# Substitutions in a minibinder against a cold shock domain protein

The target is a cold shock domain-containing protein from Micrococcales.

Target sequence: MPSGKVRFYNEDKGFGFIHGDDGQEVFLHASVLPQGAEVRQGTRLEYGVAEGKRGPQALSVRVIETPRAVKRDRKSADEMAVIVEDLVGLLDGLGERLKQGHFPERAQSRQVATMLRRVADDFDV

Starting binder sequence: SKELEEIFEEFEDEMDELFGSALYKMQEFSKEAKKELKKLLGGKFPRLEKYFIEVELDEEFKKIIKEAMKKVDEIEEEFKKKLKELFKEEE

Backbone model:
Amino acid sequence: MPSGKVRFYNEDKGFGFIHGDDGQEVFLHASVLPQGAEVRQGTRLEYGVAEGKRGPQALSVRVIETPRAVKRDRKSADEMAVIVEDLVGLLDGLGERLKQGHFPERAQSRQVATMLRRVADDFDV
Amino acid sequence: SKELEEIFEEFEDEMDELFGSALYKMQEFSKEAKKELKKLLGGKFPRLEKYFIEVELDEEFKKIIKEAMKKVDEIEEEFKKKLKELFKEEE
Repeated sequence: MPSGKVRFYNEDKGFGFIHGDDGQEVFLHASVLPQGAEVRQGTRLEYGVAEGKRGPQALSVRVIETPRAVKRDRKSADEMAVIVEDLVGLLDGLGERLKQGHFPERAQSRQVATMLRRVADDFDV
Repeated sequence: SKELEEIFEEFEDEMDELFGSALYKMQEFSKEAKKELKKLLGGKFPRLEKYFIEVELDEEFKKIIKEAMKKVDEIEEEFKKKLKELFKEEE
């Protein structure tokens, strides 16, 4: 019933982690994978969750979608447009505070910088 | 033997603790990152919030996973050493 994306999977060691659509981080062991399943970063899974010695663990795993080619150019114009709309609003607010002499706190400044760099990367695909 | 069983139990316990710790760190970071983003974004920009939380999680989870993989290798090497010592004593 829960679903999410594989964030990391190491085939040699037989483990990985799932980032749930609900925001829960879940441990994935190779033993719960369907026989013959290929799992890698970006694979979408449907699974049950149980508490174990390693924290939340995936059970009854089913593969929903395995990416054939994971490319950085997959964001649509519609997706980027809404991100840009929100970014303009954020920058307007920051600009107004800067005019008043209020620089964001150092941690917030780093978050803004990281965000701007990632948006730039998504345009520069 | 009883010694062999103890070596396997210790190995599994160390692995359980390692992965439990890594998963806990990931979940705590996710909670803190969401909290900090709400401070920055004021709840006004939910689409940007969703987009950026993925960015922050990617960067931090790479670090947590890298540390975890290093410790997995160390635990496996320690396990192999203990097996070698045990079989050496049985000669």

The structures and binding effects described here, however plausible, are computed predictions rather than measurements.

## Positions on the binder's two helices

The first candidate carries Glu59Asn, in the binder's second helix. The predicted affinity conferred by this substitution about equals that of the starting design. Neither glutamate nor asparagine holds a lasting contact with the target in this comparison. A salt bridge between binder Glu54 and target Arg7 also disappears, at no apparent cost. The starting design remains the parent sequence, the best design so far and the one on which each new candidate is built.

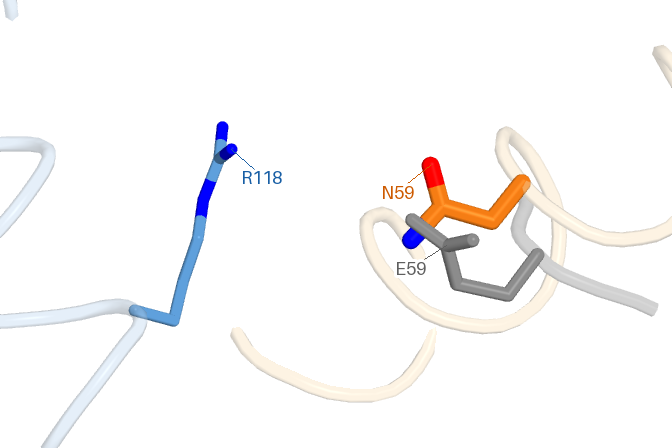
Glu59Asn is shown near target Arg118, with the old side chain in gray, the new one in orange and the target in blue. Each close-up shows one of several predicted models, with close polar atoms joined by dashes; only those that persist from model to model count as bonds in the text.

If the binder is edited by Phe19Leu, in its first helix, it is predicted to bind the target more strongly. Phenylalanine lies against target Phe15 and Phe27, on the target's strands, and against Arg54 in a loop. Leucine meets exactly the same partners, so their identities do not explain the gain. One reasonable inference is that a smaller nonpolar side chain settles among them more comfortably than a rigid ring. This candidate becomes the parent sequence.

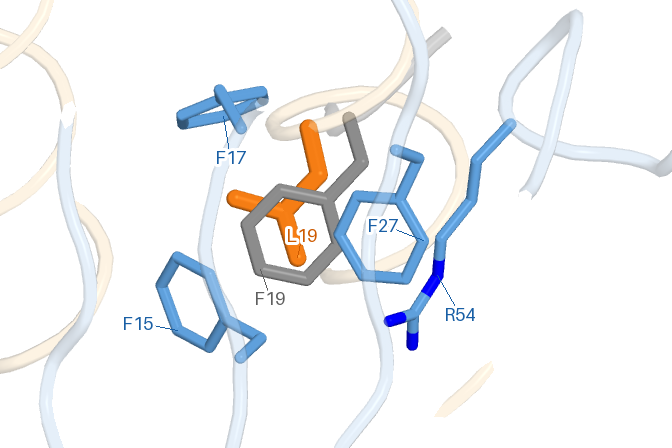
Phe19Leu is shown with target Phe15, Phe17, Phe27 and Arg54.

## The face toward the target's helices

The next candidate combines Tyr51Phe and Val55Lys in the second helix. It would seem that the pair leaves predicted affinity for the target higher. Binder Tyr51 lies against target Lys75, Ile83, Val119 and Asp122, and forms hydrogen bonds to Asp122 and the backbone of Arg118. Phenylalanine gives up those bonds but keeps the ring among the same neighbors. One turn along the helix, binder Lys55 retains valine's contact with target Arg118 and adds a salt bridge to Asp122. Binder Glu56 also gains a bridge to target Arg118, while binder Leu40 and Leu41 lose contact with target Val112 and Leu90, respectively.

The target's aspartate thus trades a neutral partner for a charged one, which may account for the improvement, although neither substitution can be credited separately. Both enter the parent sequence.

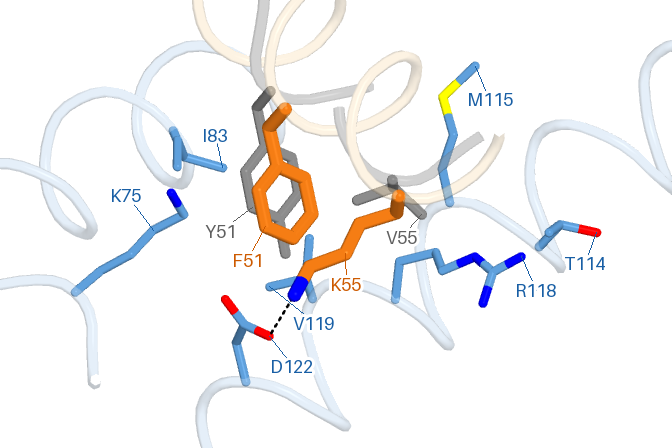
Tyr51Phe and Val55Lys are shown with target residues including Ile83, Arg118, Val119 and Asp122.

With Glu5Gln in the first helix and Phe52Ile in the second, the complex is predicted to hold about as well as before. Binder position 5 has no persistent partner in either form. Binder Phe52 spreads across target Gln111, Thr114, Met115 and Arg118, whereas isoleucine reaches only Met115 and Arg118. The bridge from binder Glu56 to target Arg118 is lost as well. The ring's wider coverage appears dispensable, and the parent sequence is unchanged.

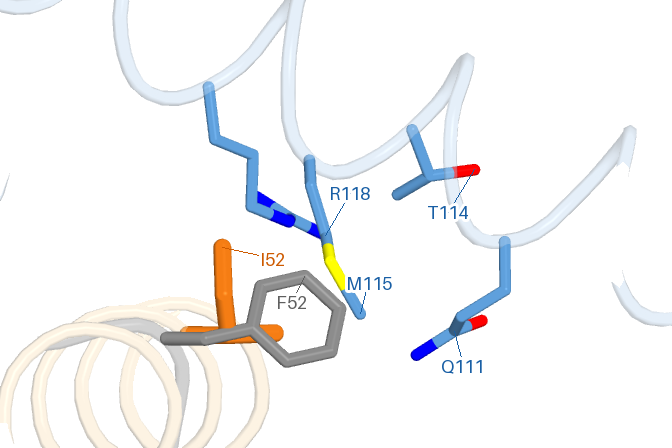
Phe52Ile is shown with target Gln111, Thr114, Met115 and Arg118.

The computed affinity conferred by Arg47His, near the beginning of the second helix, roughly matches that of the parent sequence. Arginine forms salt bridges with target Glu85 and Asp86 and rests against Val82. Histidine loses the bridges, keeps contact with Val82 and Asp86, and adds target Ile83. A backbone hydrogen bond to target Asp86 survives. The new contact may offset the loss, or the bridges may be worth little because water competes for the charged groups. Arg47 is retained.

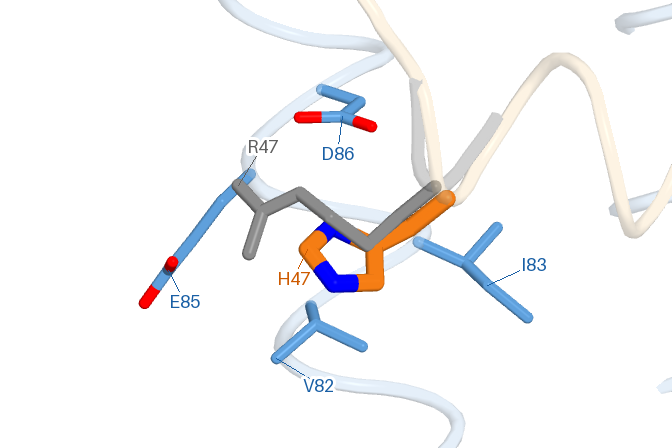
Arg47His is shown with target Val82, Ile83, Glu85 and Asp86.

## The first helix and the target's strands

If the binder receives both Met15Asp and Leu19Gln in its first helix, it is expected to bind far less strongly. Binder Met15 only grazes target Arg54, and aspartate makes no regular contact at all. Gln19 still lies against target Phe15 and Phe27 but no longer reaches Arg54. Nearby, binder Glu12 loses its salt bridge to target Arg54, and binder Asp16 loses contact with target Lys53.

A polar amide is probably a poor substitute for leucine against aromatic rings, since it sheds water without finding good hydrogen-bonding partners. Aspartate also tends to destabilize the middle of a helix, so either substitution could contribute. Neither is kept.

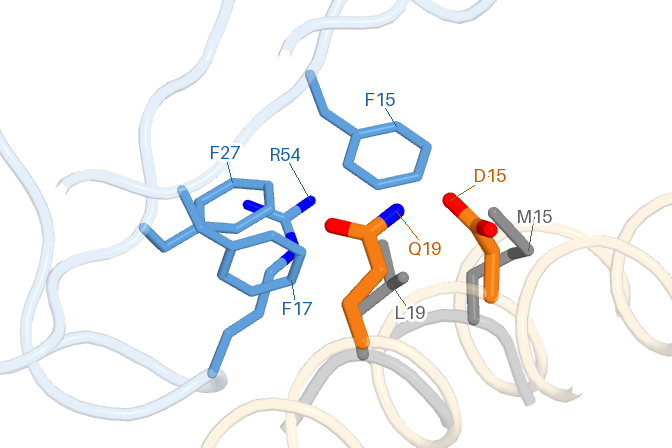
Met15Asp and Leu19Gln are shown with target Phe15, Phe17, Phe27 and Arg54.

Another candidate pairs Gln27Asn, in the first helix, with Glu56Leu, in the second. It would seem that these leave modelled affinity about where it was. Binder Gln27 forms hydrogen bonds to the backbone of target Gly23 and Glu25, and the shorter asparagine keeps only the bond to Glu25. Leu56 abandons glutamate's salt bridge with target Arg118 and finds no replacement. Binder Leu23 meanwhile picks up target Phe27. Neither lost interaction looks essential, and the parent sequence stands.

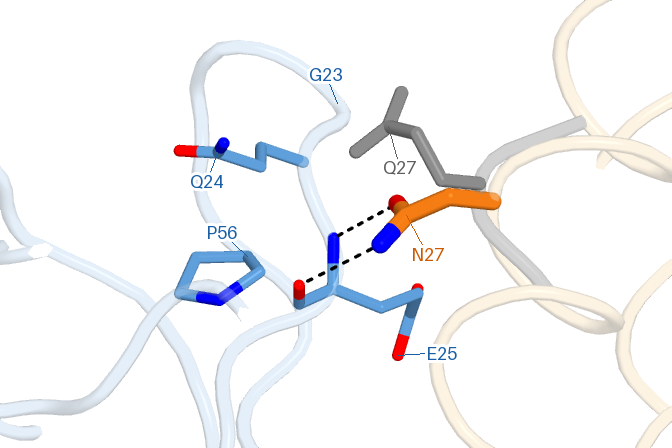
Gln27Asn is shown with target Gly23, Gln24, Glu25 and Pro56.

## Side chains along the second helix

Owing to Lys55Glu, the complex is predicted to weaken. Both side chains lie against target Arg118, but lysine forms a salt bridge with target Asp122, whereas glutamate puts a negative charge beside it. Having the arginine nearby evidently does not compensate. The result suggests that the aspartate sets the charge preference at binder position 55, though it cannot separate lost attraction from added repulsion. Lys55 stays.

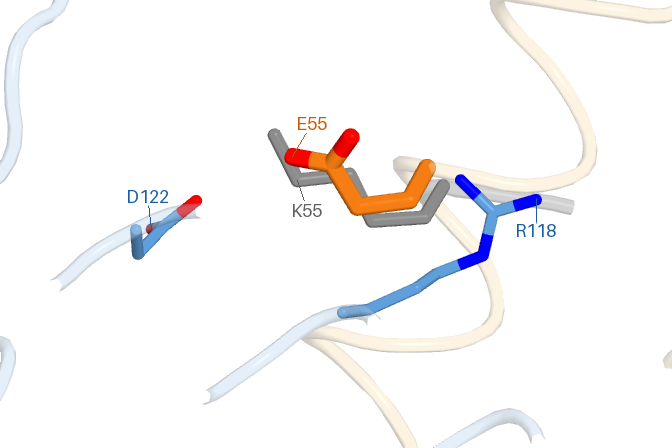
Lys55Glu is shown with target Arg118 and Asp122.

The affinity predicted for Glu54Gln is much the same as that of the parent sequence. Binder Glu54 now makes only glancing contact with target Arg7 and Lys75, and glutamine similarly brushes Arg7 and His19. In contrast to its neighbor at position 55, this residue has no firm charge pairing to lose. The substitution is not carried forward.

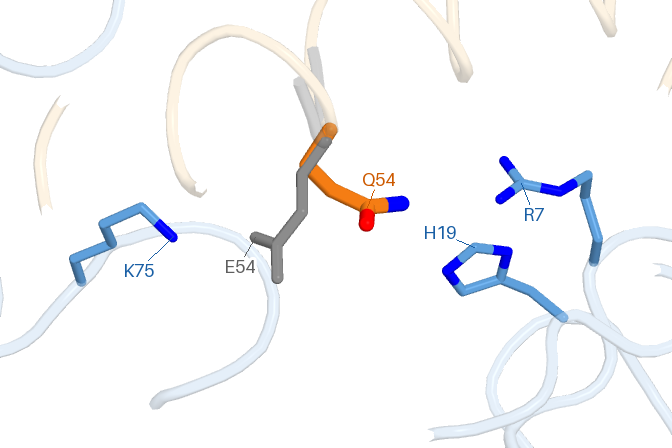
Glu54Gln is shown with target Arg7, His19 and Lys75.

If the binder is edited by Glu76Asp, farther along the same helix, it is predicted to bind about as strongly. Glutamate both lies against target Lys13 and forms a salt bridge with it. Aspartate, shorter by a methylene group, loses the close packing but preserves the bridge. A flexible lysine in a loop can plausibly accommodate either length. The parent sequence keeps Glu76.

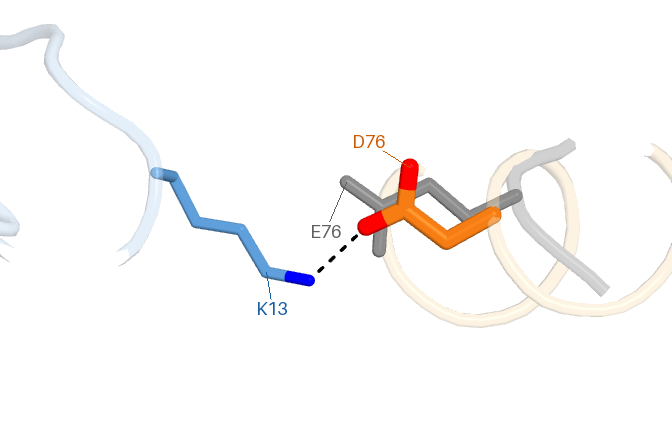
Glu76Asp is shown with target Lys13.

It would seem that Phe52Tyr leaves predicted affinity essentially unchanged. Tyrosine keeps phenylalanine's contacts with target Thr114 and Met115 but loses those with Gln111 and Arg118, and its hydroxyl gains no hydrogen bond to the target. Phenylalanine, isoleucine and tyrosine all reach target Met115, which suggests that covering this nonpolar side chain matters more than the exact shape used to do it. Phe52 remains.

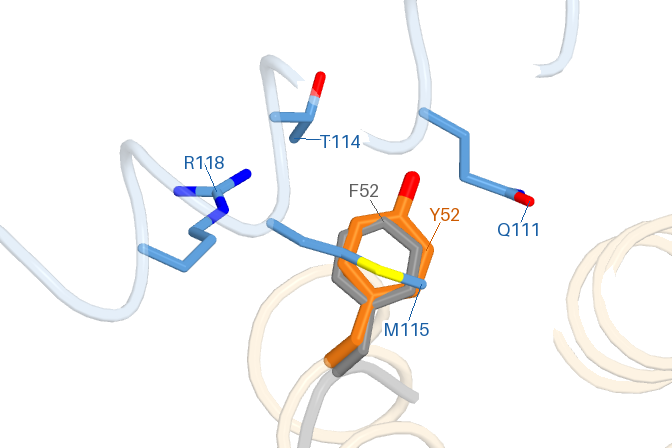
Phe52Tyr is shown with target Gln111, Thr114, Met115 and Arg118.

Following Glu54Ala, the complex is computed to stay about as stable as before. Alanine gives up even the fleeting contacts of glutamate with target Arg7 and Lys75. Together with the glutamine variant, this indicates that neither charge nor length is required at binder position 54. The parent sequence is left as it is.

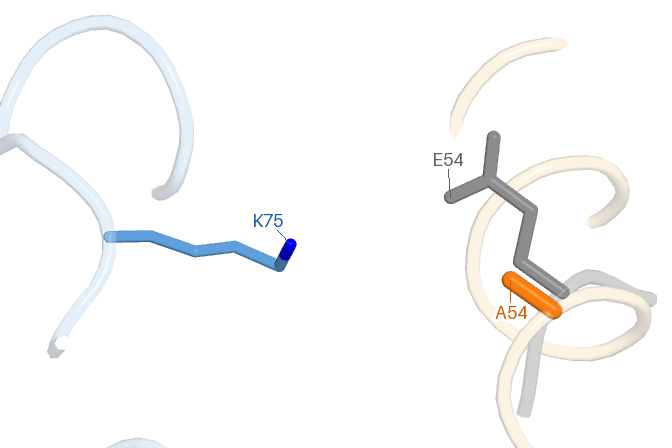
Glu54Ala is shown with target Lys75.

## Both helices against the target's sheet

The predicted affinity conferred by Ile65Met, in the second helix, trails that of the parent sequence. Both side chains lie against target Phe8 and Phe17, so the direct contacts offer no explanation. The surroundings do change: binder Phe61 leaves target Glu25 and contacts those same two rings. Binder Gln27 loses its hydrogen bond to target Gly23, and a bridge from binder Glu59 to target Arg118 disappears. Branched isoleucine may present a better-fitting surface than flexible methionine, which has more freedom to lose on binding. Ile65 is retained.

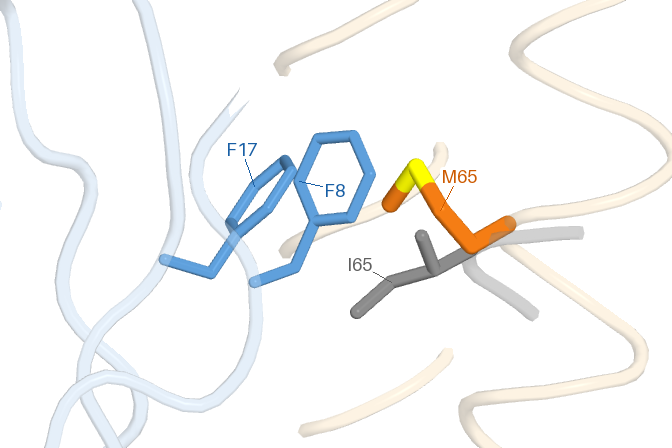
Ile65Met is shown with target Phe8 and Phe17.

If the binder is edited by Phe61Ser, one turn earlier in that helix, it is expected to bind more strongly. Phenylalanine sits against target Arg7 and Glu25, both charged. Serine loses Glu25 but stays against Arg7 and forms a hydrogen bond with it. Binder Ile65 now reaches target Arg7 too, and binder Leu40 gains a backbone hydrogen bond to target Gln108, although binder Glu59 loses its bridge to target Arg118.

A small hydroxyl-bearing side chain seems to suit this polar patch better than a bulky ring, and it may let the helix sit more favorably. This candidate becomes the parent sequence.

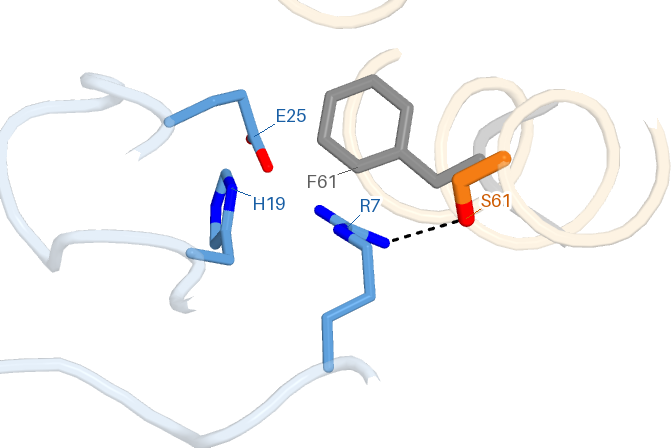
Phe61Ser is shown with target Arg7, His19 and Glu25.

The next candidate introduces Leu19Arg and Leu37Phe, both in the first helix. It would seem that together they leave computed affinity lower. Binder position 37 touches target Gln111 with either side chain. Arg19 keeps leucine's contacts with target Phe15 and Phe27 but loses Arg54. Among other shifts, binder Asp16 parts from target Lys53, and the backbone bond from binder Leu40 to target Gln108 disappears.

Placing a positive charge near the target's own Lys53 and Arg54 is a plausible cause, but an effect of Phe37 cannot be excluded. Both substitutions are set aside.

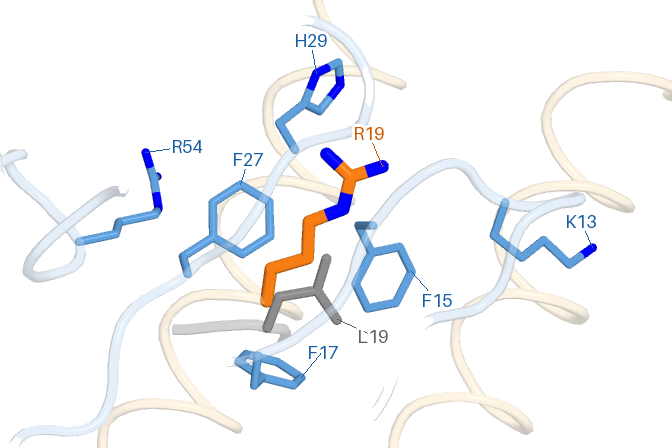
Leu19Arg is shown with target residues including Phe15, Phe27 and Arg54.

Owing to Leu19Trp, the complex is predicted to weaken greatly. Tryptophan touches all of leucine's partners, target Phe15, Phe27 and Arg54, and adds Phe17. Binder Met26 loses contact with target Glu25, while binder Leu57 gains it. Reaching an additional aromatic ring clearly does not guarantee a better fit. Since leucine is also favored over phenylalanine, the likeliest reading is that the site has limited room and that large rings disturb the seating of the helix. Leu19 stays.

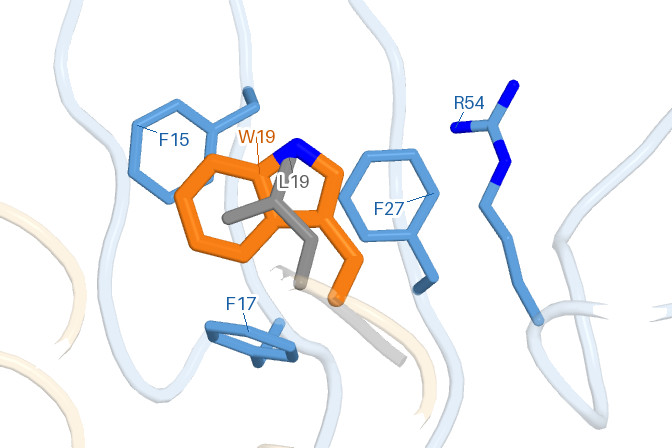
Leu19Trp is shown with target Phe15, Phe17, Phe27 and Arg54.

## Lysines on the two helices

The modelled affinity conferred by Lys66Ala, in the second helix, is about level with that of the parent sequence. Although it follows Ile65 directly, binder position 66 engages the target with neither side chain, as is reasonable when successive helical residues point about 100 degrees apart. New contacts elsewhere, from binder Leu40 to target Ala107 and from binder Glu54 to target His19, bring no clear benefit. Lys66 is kept.

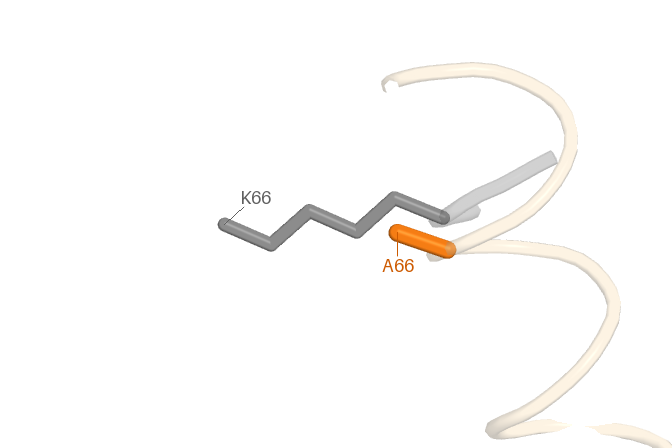
Lys66Ala is shown with no target residue close enough to be drawn.

If the binder is edited by Lys34Arg, in the first helix, it is predicted to bind just about as strongly. The substitution conserves the positive charge, and neither side chain has a stable partner on the target. The parent sequence is unchanged.

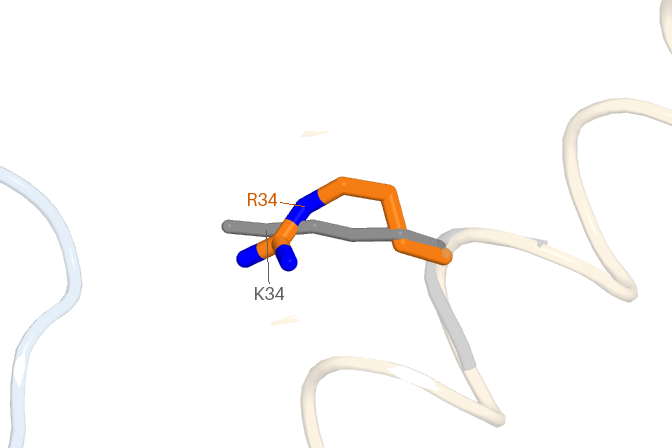
Lys34Arg is shown with no target residue near enough to appear.

## The complex as a whole

The best design overall is the Phe61Ser candidate, which also inherits Phe19Leu, Tyr51Phe and Val55Lys. Its predicted binding is far better than that of the starting design, and its interface is modelled with confidence.

Final binder sequence: SKELEEIFEEFEDEMDELLGSALYKMQEFSKEAKKELKKLLGGKFPRLEKFFIEKELDEESKKIIKEAMKKVDEIEEEFKKKLKELFKEEE

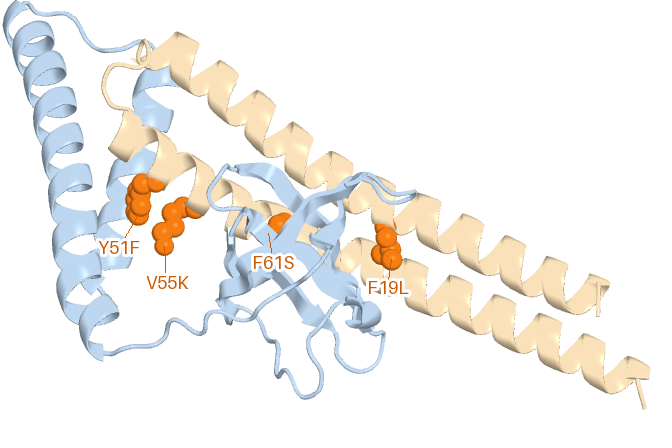
The whole final complex is shown with the target in pale blue, the binder in pale orange and the side chains that differ from the start as orange spheres.

## What the target asks of a binder

On the target's sheet, the predictions favor aliphatic side chains of moderate size against the aromatic residues. Binder position 19 does best with leucine, beside target Phe15, Phe27 and Arg54, and position 65 prefers isoleucine to methionine against target Phe8 and Phe17. Binder Leu23, Met26 and Met69 complete this surface, though they are untested. Next to it, at target Arg7, a small hydrogen-bonding serine is favored over phenylalanine at binder position 61.

On the target's helices, the favored combination is phenylalanine at binder position 51, against target Ile83 and Val119, with lysine at 55 to pair with target Asp122. Binder position 52 accepts several bulky side chains that cover target Met115, and the untested Phe45 and Leu48 extend the nonpolar contact to target Leu90 and Leu87. The salt bridges from binder positions 47 and 56 appear replaceable, either acidic residue serves at 76, and positions 5, 34, 54, 59 and 66 tolerate the changes tried.

The predictions argue against large rings at binder position 19, especially tryptophan, and against a negative charge at 55. Polar or charged residues at 19 also look unfavorable, although they appear only alongside other substitutions. Overall, matching size and charge to each patch of the target is favored over simply adding contacts.